# Tuning an antibody against an archaeal riboflavin kinase

The starting design is an antibody Fv modelled against riboflavin kinase from *Staphylothermus marinus*.

Target sequence: MPIKLKGKIVSGLGVGAKYVQLYRGVFNKYLGIDPYPGTLNIDIGQDFFIYTKKLKAKIIPPPRKGLGCVLAYPGILMGIKIYVIKPCITNHGRNILEIISDKNLRKTLNLKDNDIVEIIIYDEEDYSYI

Starting design: VH: EVQLVQSGAEVKKPGESLKISCKGSGYTFTNHFIGWVRQMPGKGLEWMGDIFARKNLITYSEKFKVQVTISADKSISTAYLQWSSLKASDTAMYYCARGDGDDDYNYGETLSYWGQGTLVTVSS VL: DIVMTQTPLSLSVTPGQPASISCRSSQSVLYDDEDTYLHWYLQKPGQSPQLLIYKVSNRFSGVPDRFSGSGSGTDFTLKISRVEAEDVGVYYCSQSVELPITFGQGTKVEIK

Co-folded model of the target and the binder:
Amino acid sequence: MPIKLKGKIVSGLGVGAKYVQLYRGVFNKYLGIDPYPGTLNIDIGQDFFIYTKKLKAKIIPPPRKGLGCVLAYPGILMGIKIYVIKPCITNHGRNILEIISDKNLRKTLNLKDNDIVEIIIYDEEDYSYI
Amino acid sequence: EVQLVQSGAEVKKPGESLKISCKGSGYTFTNHFIGWVRQMPGKGLEWMGDIFARKNLITYSEKFKVQVTISADKSISTAYLQWSSLKASDTAMYYCARGDGDDDYNYGETLSYWGQGTLVTVSS
Amino acid sequence: DIVMTQTPLSLSVTPGQPASISCRSSQSVLYDDEDTYLHWYLQKPGQSPQLLIYKVSNRFSGVPDRFSGSGSGTDFTLKISRVEAEDVGVYYCSQSVELPITFGQGTKVEIK
């Protein structure tokens, strides 16, 4: 069953473009997208771990030694295909979701800090029908 | 006060290993990059790479990526630059600098605060 | 790699007079039609570099207002309205619009 989450657009720490570029090859190989360098950050006001027990993440291996693996959850934001990503190792108590896409979501959707958006997160089974 | 304190000067022979350090204080270490910049004697500045310790995100300039290793220990707010086998051409001043990102959709990184430098001399 | 070219490479200035340093990038340092990632650093004799100006025209904390930056596209200028003895050193422009971060060759500023 898809999960609907509301959240507020927030700024991250300015690392999204470097992070996505470094993982570009493994994101392409395992998720089938050519990600636009960068992340959209969304504060959902609650611990995302509440939902992860119902979801099956795609596990993305590290692109090289010394980097971490990534959990990716397929979804949609305002009609655009997205993935919610998080490190495999840790992220307990985190309300902030990091989102990748093949588009610059802020530009494409004219999103600014403090805007409220809704995302839909699919399990692996639902995503295969799309 | 933001401070970056580097380990002391080193005199080494070719083939020896070396690990120099950069300790950050006065700010949240894991919220910023630590970049490494080389200055060869009488020359300008060369960016070598950086690390964002929170994610263990390490980026190298192509020129340096097989020559050095960048790492960090978050528990003591310290970044490292390491050679497995030094060459005479590694003789230089090495600076660390705190890198500040701008937003999550660009590479923009500003080197806002700098360490005092570590002079590495490699000679027979 | 984006090449940053500074002119002049050396500058001798009478105290109290203005100074101007040019920086040209080999390609645009404007990111995604939004921000221009062109910065200026000063390395005083025997010291580490210090940030002066970031994103073309923003003075970093503690930098006197006699320092100003301007420019667009590929052509940028650092101006010192009245050079003081403490302003001597090597000035570097730098881009961080793409990796690797690159620096100009430096402009050595001296007092006559």
């Amino acid at each position: 069953m898809p999960i609907k989450l509301k959240g507020k657009i927030v700024s991250g720490l300015g690392v999204g473009a470097k992070y996505v570029q470094l993982y570009r090859g493994v994101f392409n190989k395992y998720l089938g997208i050519d990600p636009y360098p960068g992340t959209l950050n969304i504060d959902i006001g609650q611990d995302f771990f509440i939902y992860t027990k119902k979801l099956k993440a795609k596990i993305i291996p590290p692109p090289r030694k010394g980097l971490g693996c990534v959990l990716a959850y397929p979804g949609i934001l305002m009609g655009i295909k997205i993935y919610v990503i998080k490190p495999c190792i840790t992220n307990h108590g985190r309300n902030i979701l990091e989102i990748i896409s093949d588009k610059n979501l802020r530009k494409t959707l004219n999103l600014k800090d403090n805007d409220i958006v809704e995302i839909i997160i699919y399990d692996e089974e639902d995503y295969s029908y799309i | 006060e933001v401070q970056l304190v580097q380990s002391g000067a080193e005199v080494k022979k070719p083939g020896e290993s070396l690990k120099i350090s950069c300790k950050g204080s006065g700010y949240t270490f894991t919220n910023h990059f630590i970049g490494w910049v080389r200055q060869m004697p009488g020359k300008g500045l060369e960016w070598m790479g950086d690390i964002f310790a929170r994610k263990n995100l390490i980026t190298y300039s192509e020129k340096f990526k097989v020559q050095v290793t960048i790492s960090a220990d978050k528990s003591i707010s310290t970044a490292y630059l390491q050679w497995s086998s030094l060459k005479a051409s590694d003789t230089a001043m090495y600076y660390c600098a705190r890198g500040d990102g701008d937003d999550d959709y660009n590479y923009g990184e500003t080197l806002s605060y700098w360490g005092q430098g570590t002079l590495v001399t490699v000679s027979s | 790699d984006i090449v940053m070219t500074q002119t002049p490479l050396s500058l001798s200035v009478t105290p109290g007079q203005p100074a101007s340093i040019s920086c040209r990038s080999s390609q645009s340092v404007l990111y995604d039609d939004e921000d221009t990632y062109l910065h200026w650093y000063l390395q005083k004799p025997g010291q580490s570099p210090q940030l002066l100006i970031y994103k073309v025209s923003n003075r970093f904390s503690g930098v006197p207002d006699r320092f100003s930056g301007s420019g667009s596209g590929t052509d940028f200028t650092l101006k010192i309205s009245r050079v003081e003895a403490e302003d001597v050193g090597v000035y570097y422009c730098s881009q961080s619009v793409e990796l690797p971060i690159t620096f100009g060759q430096g402009t050595k500023v001296e007092i006559k």

Residues marked heavy or light belong to the antibody, and numbering runs sequentially along each chain. The structures are computed, and every effect on binding is a prediction rather than a measurement.

CDR-H3 sits at the centre, with heavy D104 against the target's glycine-rich G12–G16 stretch and heavy Y105 beside target Y36 and L40. Heavy F33 and F52 cover target V15, while heavy D50 and E109 form salt bridges with target K18. Light D32 pairs with target K107. Each design is built on the best so far, the incumbent, and compared with it.

## 1. Heavy F52Q and light D33K

Once these mutations are made, the predicted interaction is severely undermined, and the starting design stays. Heavy F52 lies against target L13 and V15, whereas glutamine keeps only V15. Light D33 only grazes target K107, and lysine finds no lasting partner. Taking a ring off a hydrophobic patch is a plausible cause, though the charge reversal may contribute.

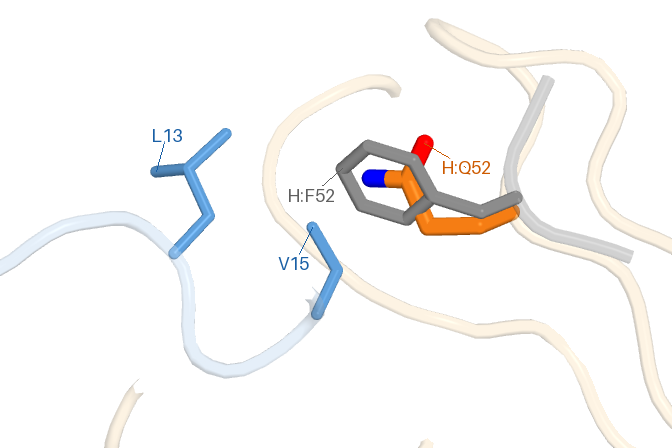
Heavy F52Q beside target L13 and V15, with the old side chain gray, the new one orange and target residues blue. The close-ups each come from a single predicted structure, whose polar contacts are dashed; the text counts only contacts that most of the models share.

## 2. Heavy F52H/R54F/N106K and light L99D

Relative to the incumbent, this set leaves the predicted association about the same and is not kept. Heavy H52 holds target V15 and hydrogen-bonds to the L13 backbone. Heavy F54 rests on target L13 as arginine did, and heavy 106 stays peripheral. Light D99 gains a salt bridge to target K18, but hydrogen bonds to target G66 and Q21 disappear elsewhere, perhaps offsetting the gains.

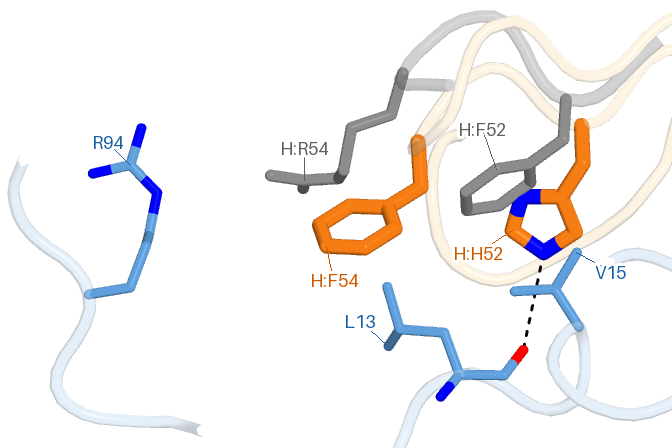
Heavy F52H/R54F with target L13, V15 and R94.

## 3. Heavy F33V/T59E

This pair is expected to weaken the complex and is dropped. Heavy F33 covers target V15 and K18, which the shorter valine hardly reaches. Heavy 59 makes only glancing contact as either residue, and the glutamate forms no salt bridge. Lost hydrophobic coverage seems the likelier cause.

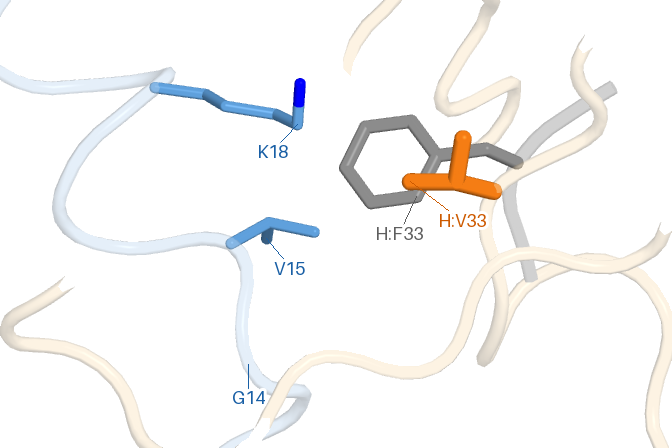
Heavy F33V with target G14, V15 and K18.

## 4. Heavy D103V/E109W

The calculations indicate that these mutations strongly disfavor complex formation, so the incumbent stands. Beforehand, heavy D103 skims target G14 and heavy E109 pairs with target K18. The mutant cannot be placed reliably, leaving its contacts unknown. Tryptophan may be too bulky beside that lysine, but the valine could also matter.

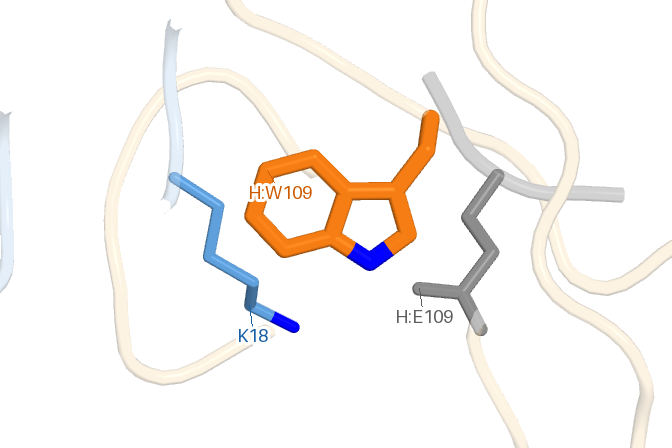
Heavy E109W with target K18.

## 5. Heavy T59D/D104S

With these changes, the modelled interaction is badly undermined, and neither is kept. No dependable pose emerges. Heavy T59 is marginal in the incumbent, but heavy D104 hydrogen-bonds to target N41 and the backbone of G12, G14, V15 and G16. Glycine-rich loops often cradle anions with their backbone NH groups, and a short, neutral serine probably cannot fill that role.

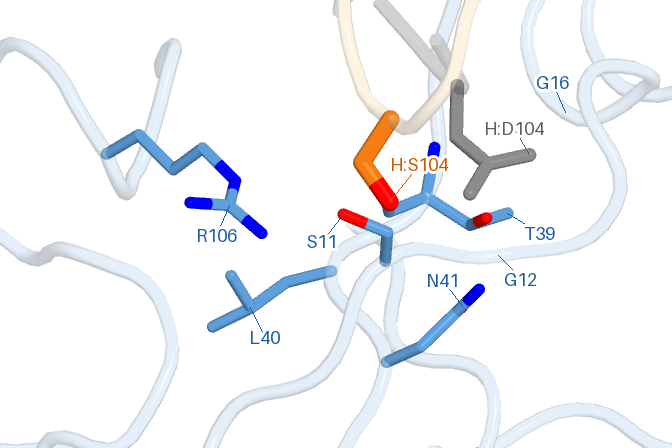
Heavy D104S with target G12, G16, T39 and N41.

## 6. Heavy F52V and light L99Y

Against the incumbent, this pair greatly weakens the predicted association and is discarded. Heavy F52 normally covers target L13 and V15, and light L99 leans on target K18. The new arrangement is too uncertain to read. Valine may leave the patch exposed, tyrosine may crowd the lysine, or both.

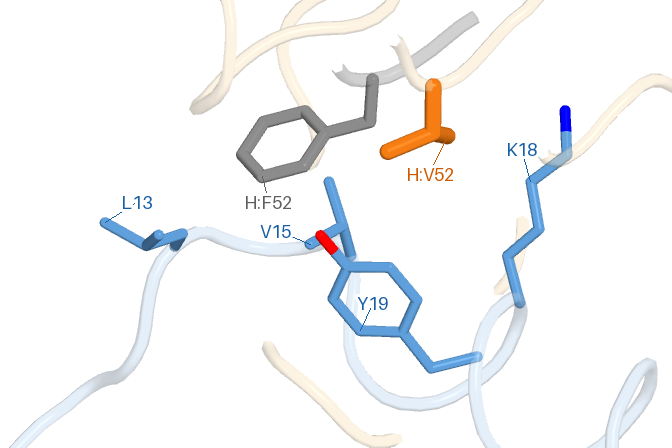
Heavy F52V with target L13, V15, K18 and Y19.

## 7. Heavy N56Q/D104W/E109Y and light D33W

These mutations are expected to weaken the complex drastically, and none carries forward. They replace the residues that bond to the target's G66 backbone (heavy N56), glycine-rich stretch (heavy D104) and K18 (heavy E109), along with peripheral light D33. No trustworthy pose results. Putting tryptophan where a small anion sits is a strong suspect, though it is not tested alone.

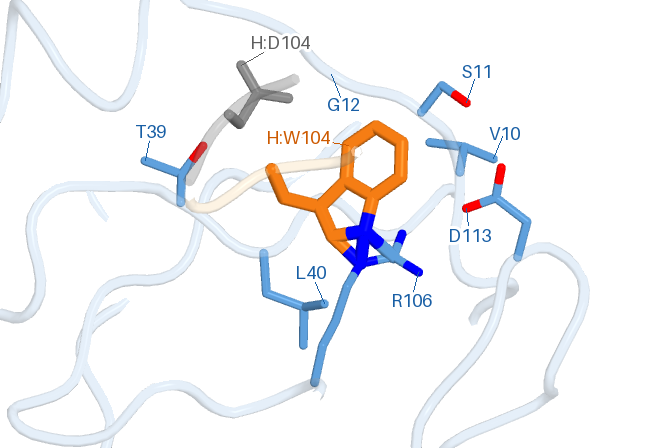
Heavy D104W with target S11, G12, T39 and L40.

## 8. Heavy F52H/G101A/Y107P/S112D

By calculation, this set slightly favors complex formation, and it becomes the incumbent. Heavy H52 keeps target V15 and adds a hydrogen bond to the L13 backbone, while heavy A101, with its added methyl group, settles against target G14. Heavy P107 gives up tyrosine's contacts with target K18, Q21 and P37 and only brushes A17. Heavy 112 has no stable contact before or after. The gains along the glycine-rich stretch may outweigh the losses, but no single mutation can take the credit.

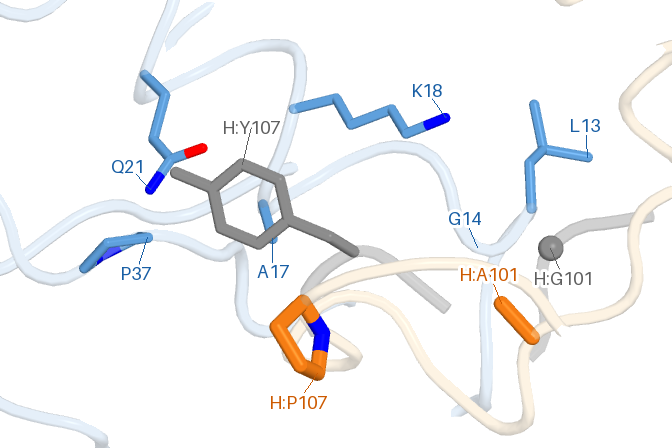
Heavy Y107P/G101A with target G14, A17, K18, Q21 and P37.

## 9. Heavy N106K and light L99D

Once these mutations are in, the predicted interaction is strengthened, and both carry forward. Light D99 turns a nonpolar contact with target K18 into a salt bridge, while heavy 106 still only skims target A17. Charge pairing is the most visible explanation. The same mutations were part of design 2, which showed no net gain, so their surroundings appear to matter.

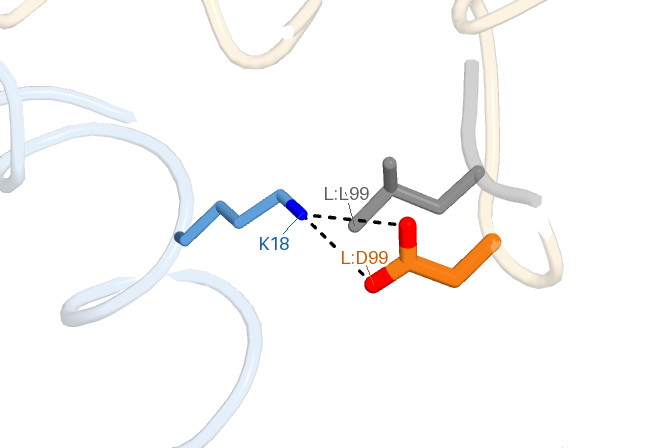
Light L99D with target K18.

## 10. Heavy F33Q/I58Q/D104W/E109Y

Compared with the incumbent, this set sharply weakens the computed association and is dropped. In the incumbent, heavy F33 covers target V15 and K18, heavy I58 bonds through its backbone to target R64, heavy D104 grips the glycine-rich stretch, and heavy E109 pairs with target K18. The mutant has no reliable placement. As in design 7, large aromatics may fit poorly where the acids sat.

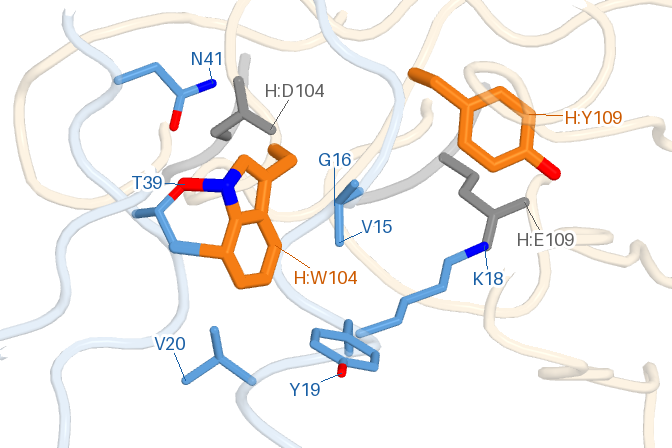
Heavy D104W/E109Y with target V15, G16, K18, T39 and N41.

## 11. Heavy K55F/K106N

This pair is expected to weaken the complex greatly, so the incumbent remains. Heavy K55 lies along target V15 and Y19 and ends in a salt bridge with target E98. The mutant's contacts cannot be assigned, but phenylalanine offers that acid no polar partner, which may explain the drop. Heavy K106N restores a peripheral residue that earlier incumbents tolerated.

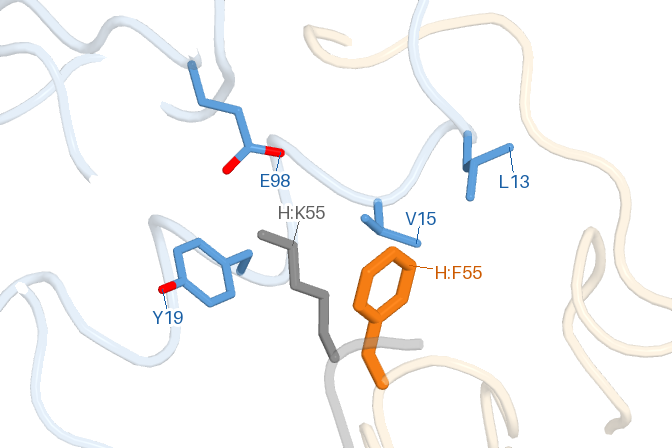
Heavy K55F with target L13, V15, Y19 and E98.

## 12. Heavy R54F/D100E

The calculations suggest that these mutations slightly favor complex formation, making this the new incumbent. Heavy F54 keeps arginine's contact with target L13 and also reaches target H92. Heavy 100 has no persistent contact as either acid. A ring meeting both leucine and histidine could explain the small gain, although an indirect effect of heavy E100 is possible.

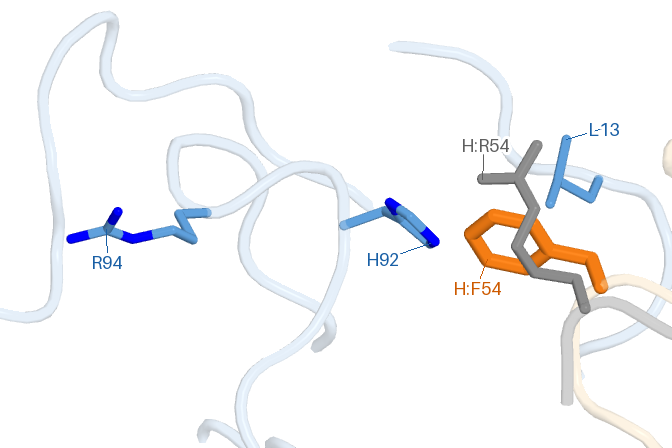
Heavy R54F with target L13, H92 and R94.

## 13. Heavy L57I/D103N

After these substitutions, the modelled interaction is undermined, and they are set aside. Heavy L57 touches target K18, Y19 and L22, whereas isoleucine, branching closer to the backbone, meets V15 and Y19. Heavy 103 moves from grazing target G14 to resting on S11. Nearby hydrogen bonds to target R64, G12 and L40 are lost, suggesting that even conservative swaps can unsettle their neighbours.

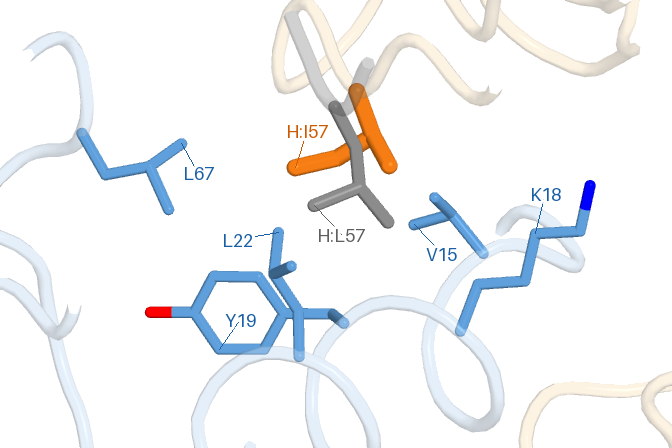
Heavy L57I with target V15, K18, Y19 and L22.

## 14. Heavy N56G/E109Q

Relative to the incumbent, this pair hardly alters the predicted association and is not adopted. Heavy G56 loses only a faint contact with target L67. Heavy Q109 gives up the salt bridge to target K18, which thus looks dispensable here, perhaps because heavy D50 and light D99 still pair with that lysine.

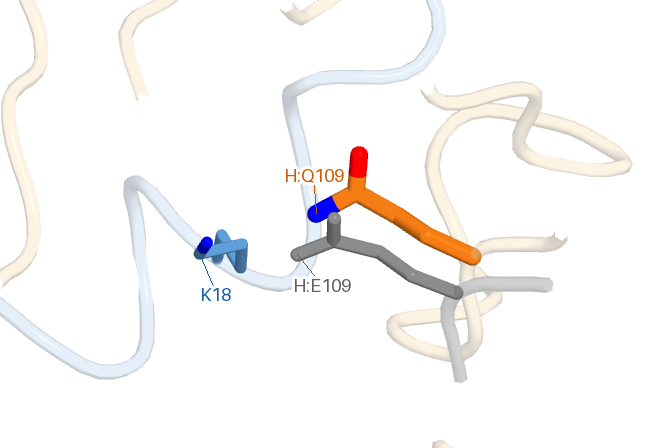
Heavy E109Q with target K18.

## 15. Heavy K55Y/E100D

These mutations are expected to leave the complex about as stable, and the incumbent stays. Heavy Y55 retains target V15 and Y19, adds L13 and P87, and trades the E98 salt bridge for a hydrogen bond. Heavy 100 still has no steady partner. The contrast with phenylalanine in design 11 suggests that a polar tip matters, although the accompanying mutations differ.

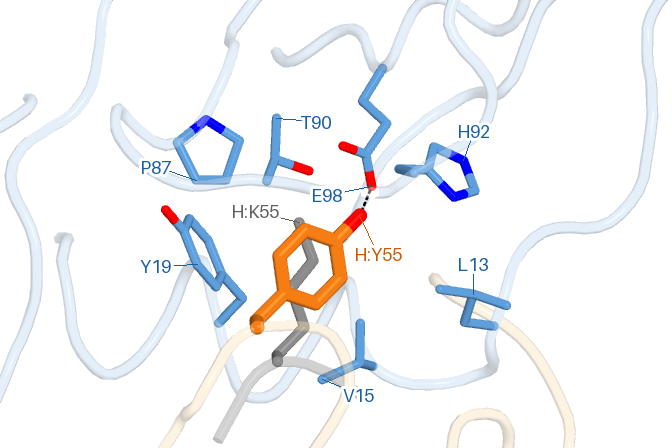
Heavy K55Y with target L13, V15, Y19, P87 and E98.

## The final design

Design 12 is the overall best, with predicted binding far better than the start. It carries heavy F52H/R54F/D100E/G101A/N106K/Y107P/S112D and light L99D.

Final sequence: VH: EVQLVQSGAEVKKPGESLKISCKGSGYTFTNHFIGWVRQMPGKGLEWMGDIHAFKNLITYSEKFKVQVTISADKSISTAYLQWSSLKASDTAMYYCARGEADDDYKPGETLDYWGQGTLVTVSS VL: DIVMTQTPLSLSVTPGQPASISCRSSQSVLYDDEDTYLHWYLQKPGQSPQLLIYKVSNRFSGVPDRFSGSGSGTDFTLKISRVEAEDVGVYYCSQSVEDPITFGQGTKVEIK

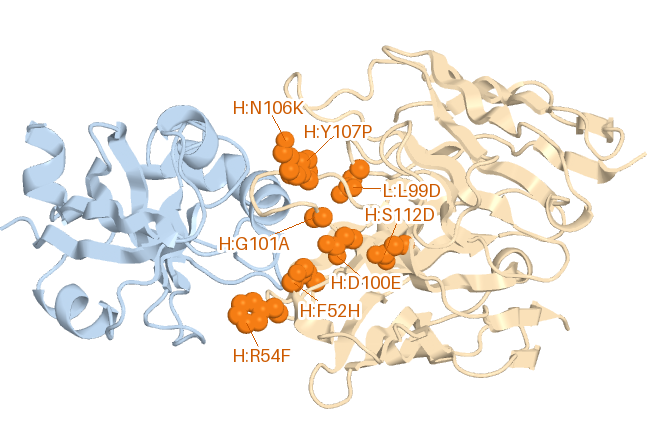
The final complex, with the target pale blue, the binder pale orange and side chains that differ from the start as orange spheres.

## What this target wants

The predictions favor aspartate at heavy 104, nestled against the target's glycine-rich backbone. Next to it, heavy Y105 makes broad contact, and light D32 pairs with target K107, though neither was varied. Around target K18, the favored arrangement has acids at heavy 50 and light 99, with glutamate or glutamine at heavy 109.

Across target L13, V15 and Y19, the predictions favor rings at heavy 33, 52 and 54 and leucine at heavy 57. Heavy 55 appears to need a nonpolar body with a tip that can bond to target E98, as lysine and tyrosine provide.

Because mutations always came in groups, the cautions are inferences too: avoid replacing heavy D104, putting large aromatics at heavy 109, removing the ring at heavy 33 or 52, or leaving target E98 without a polar partner.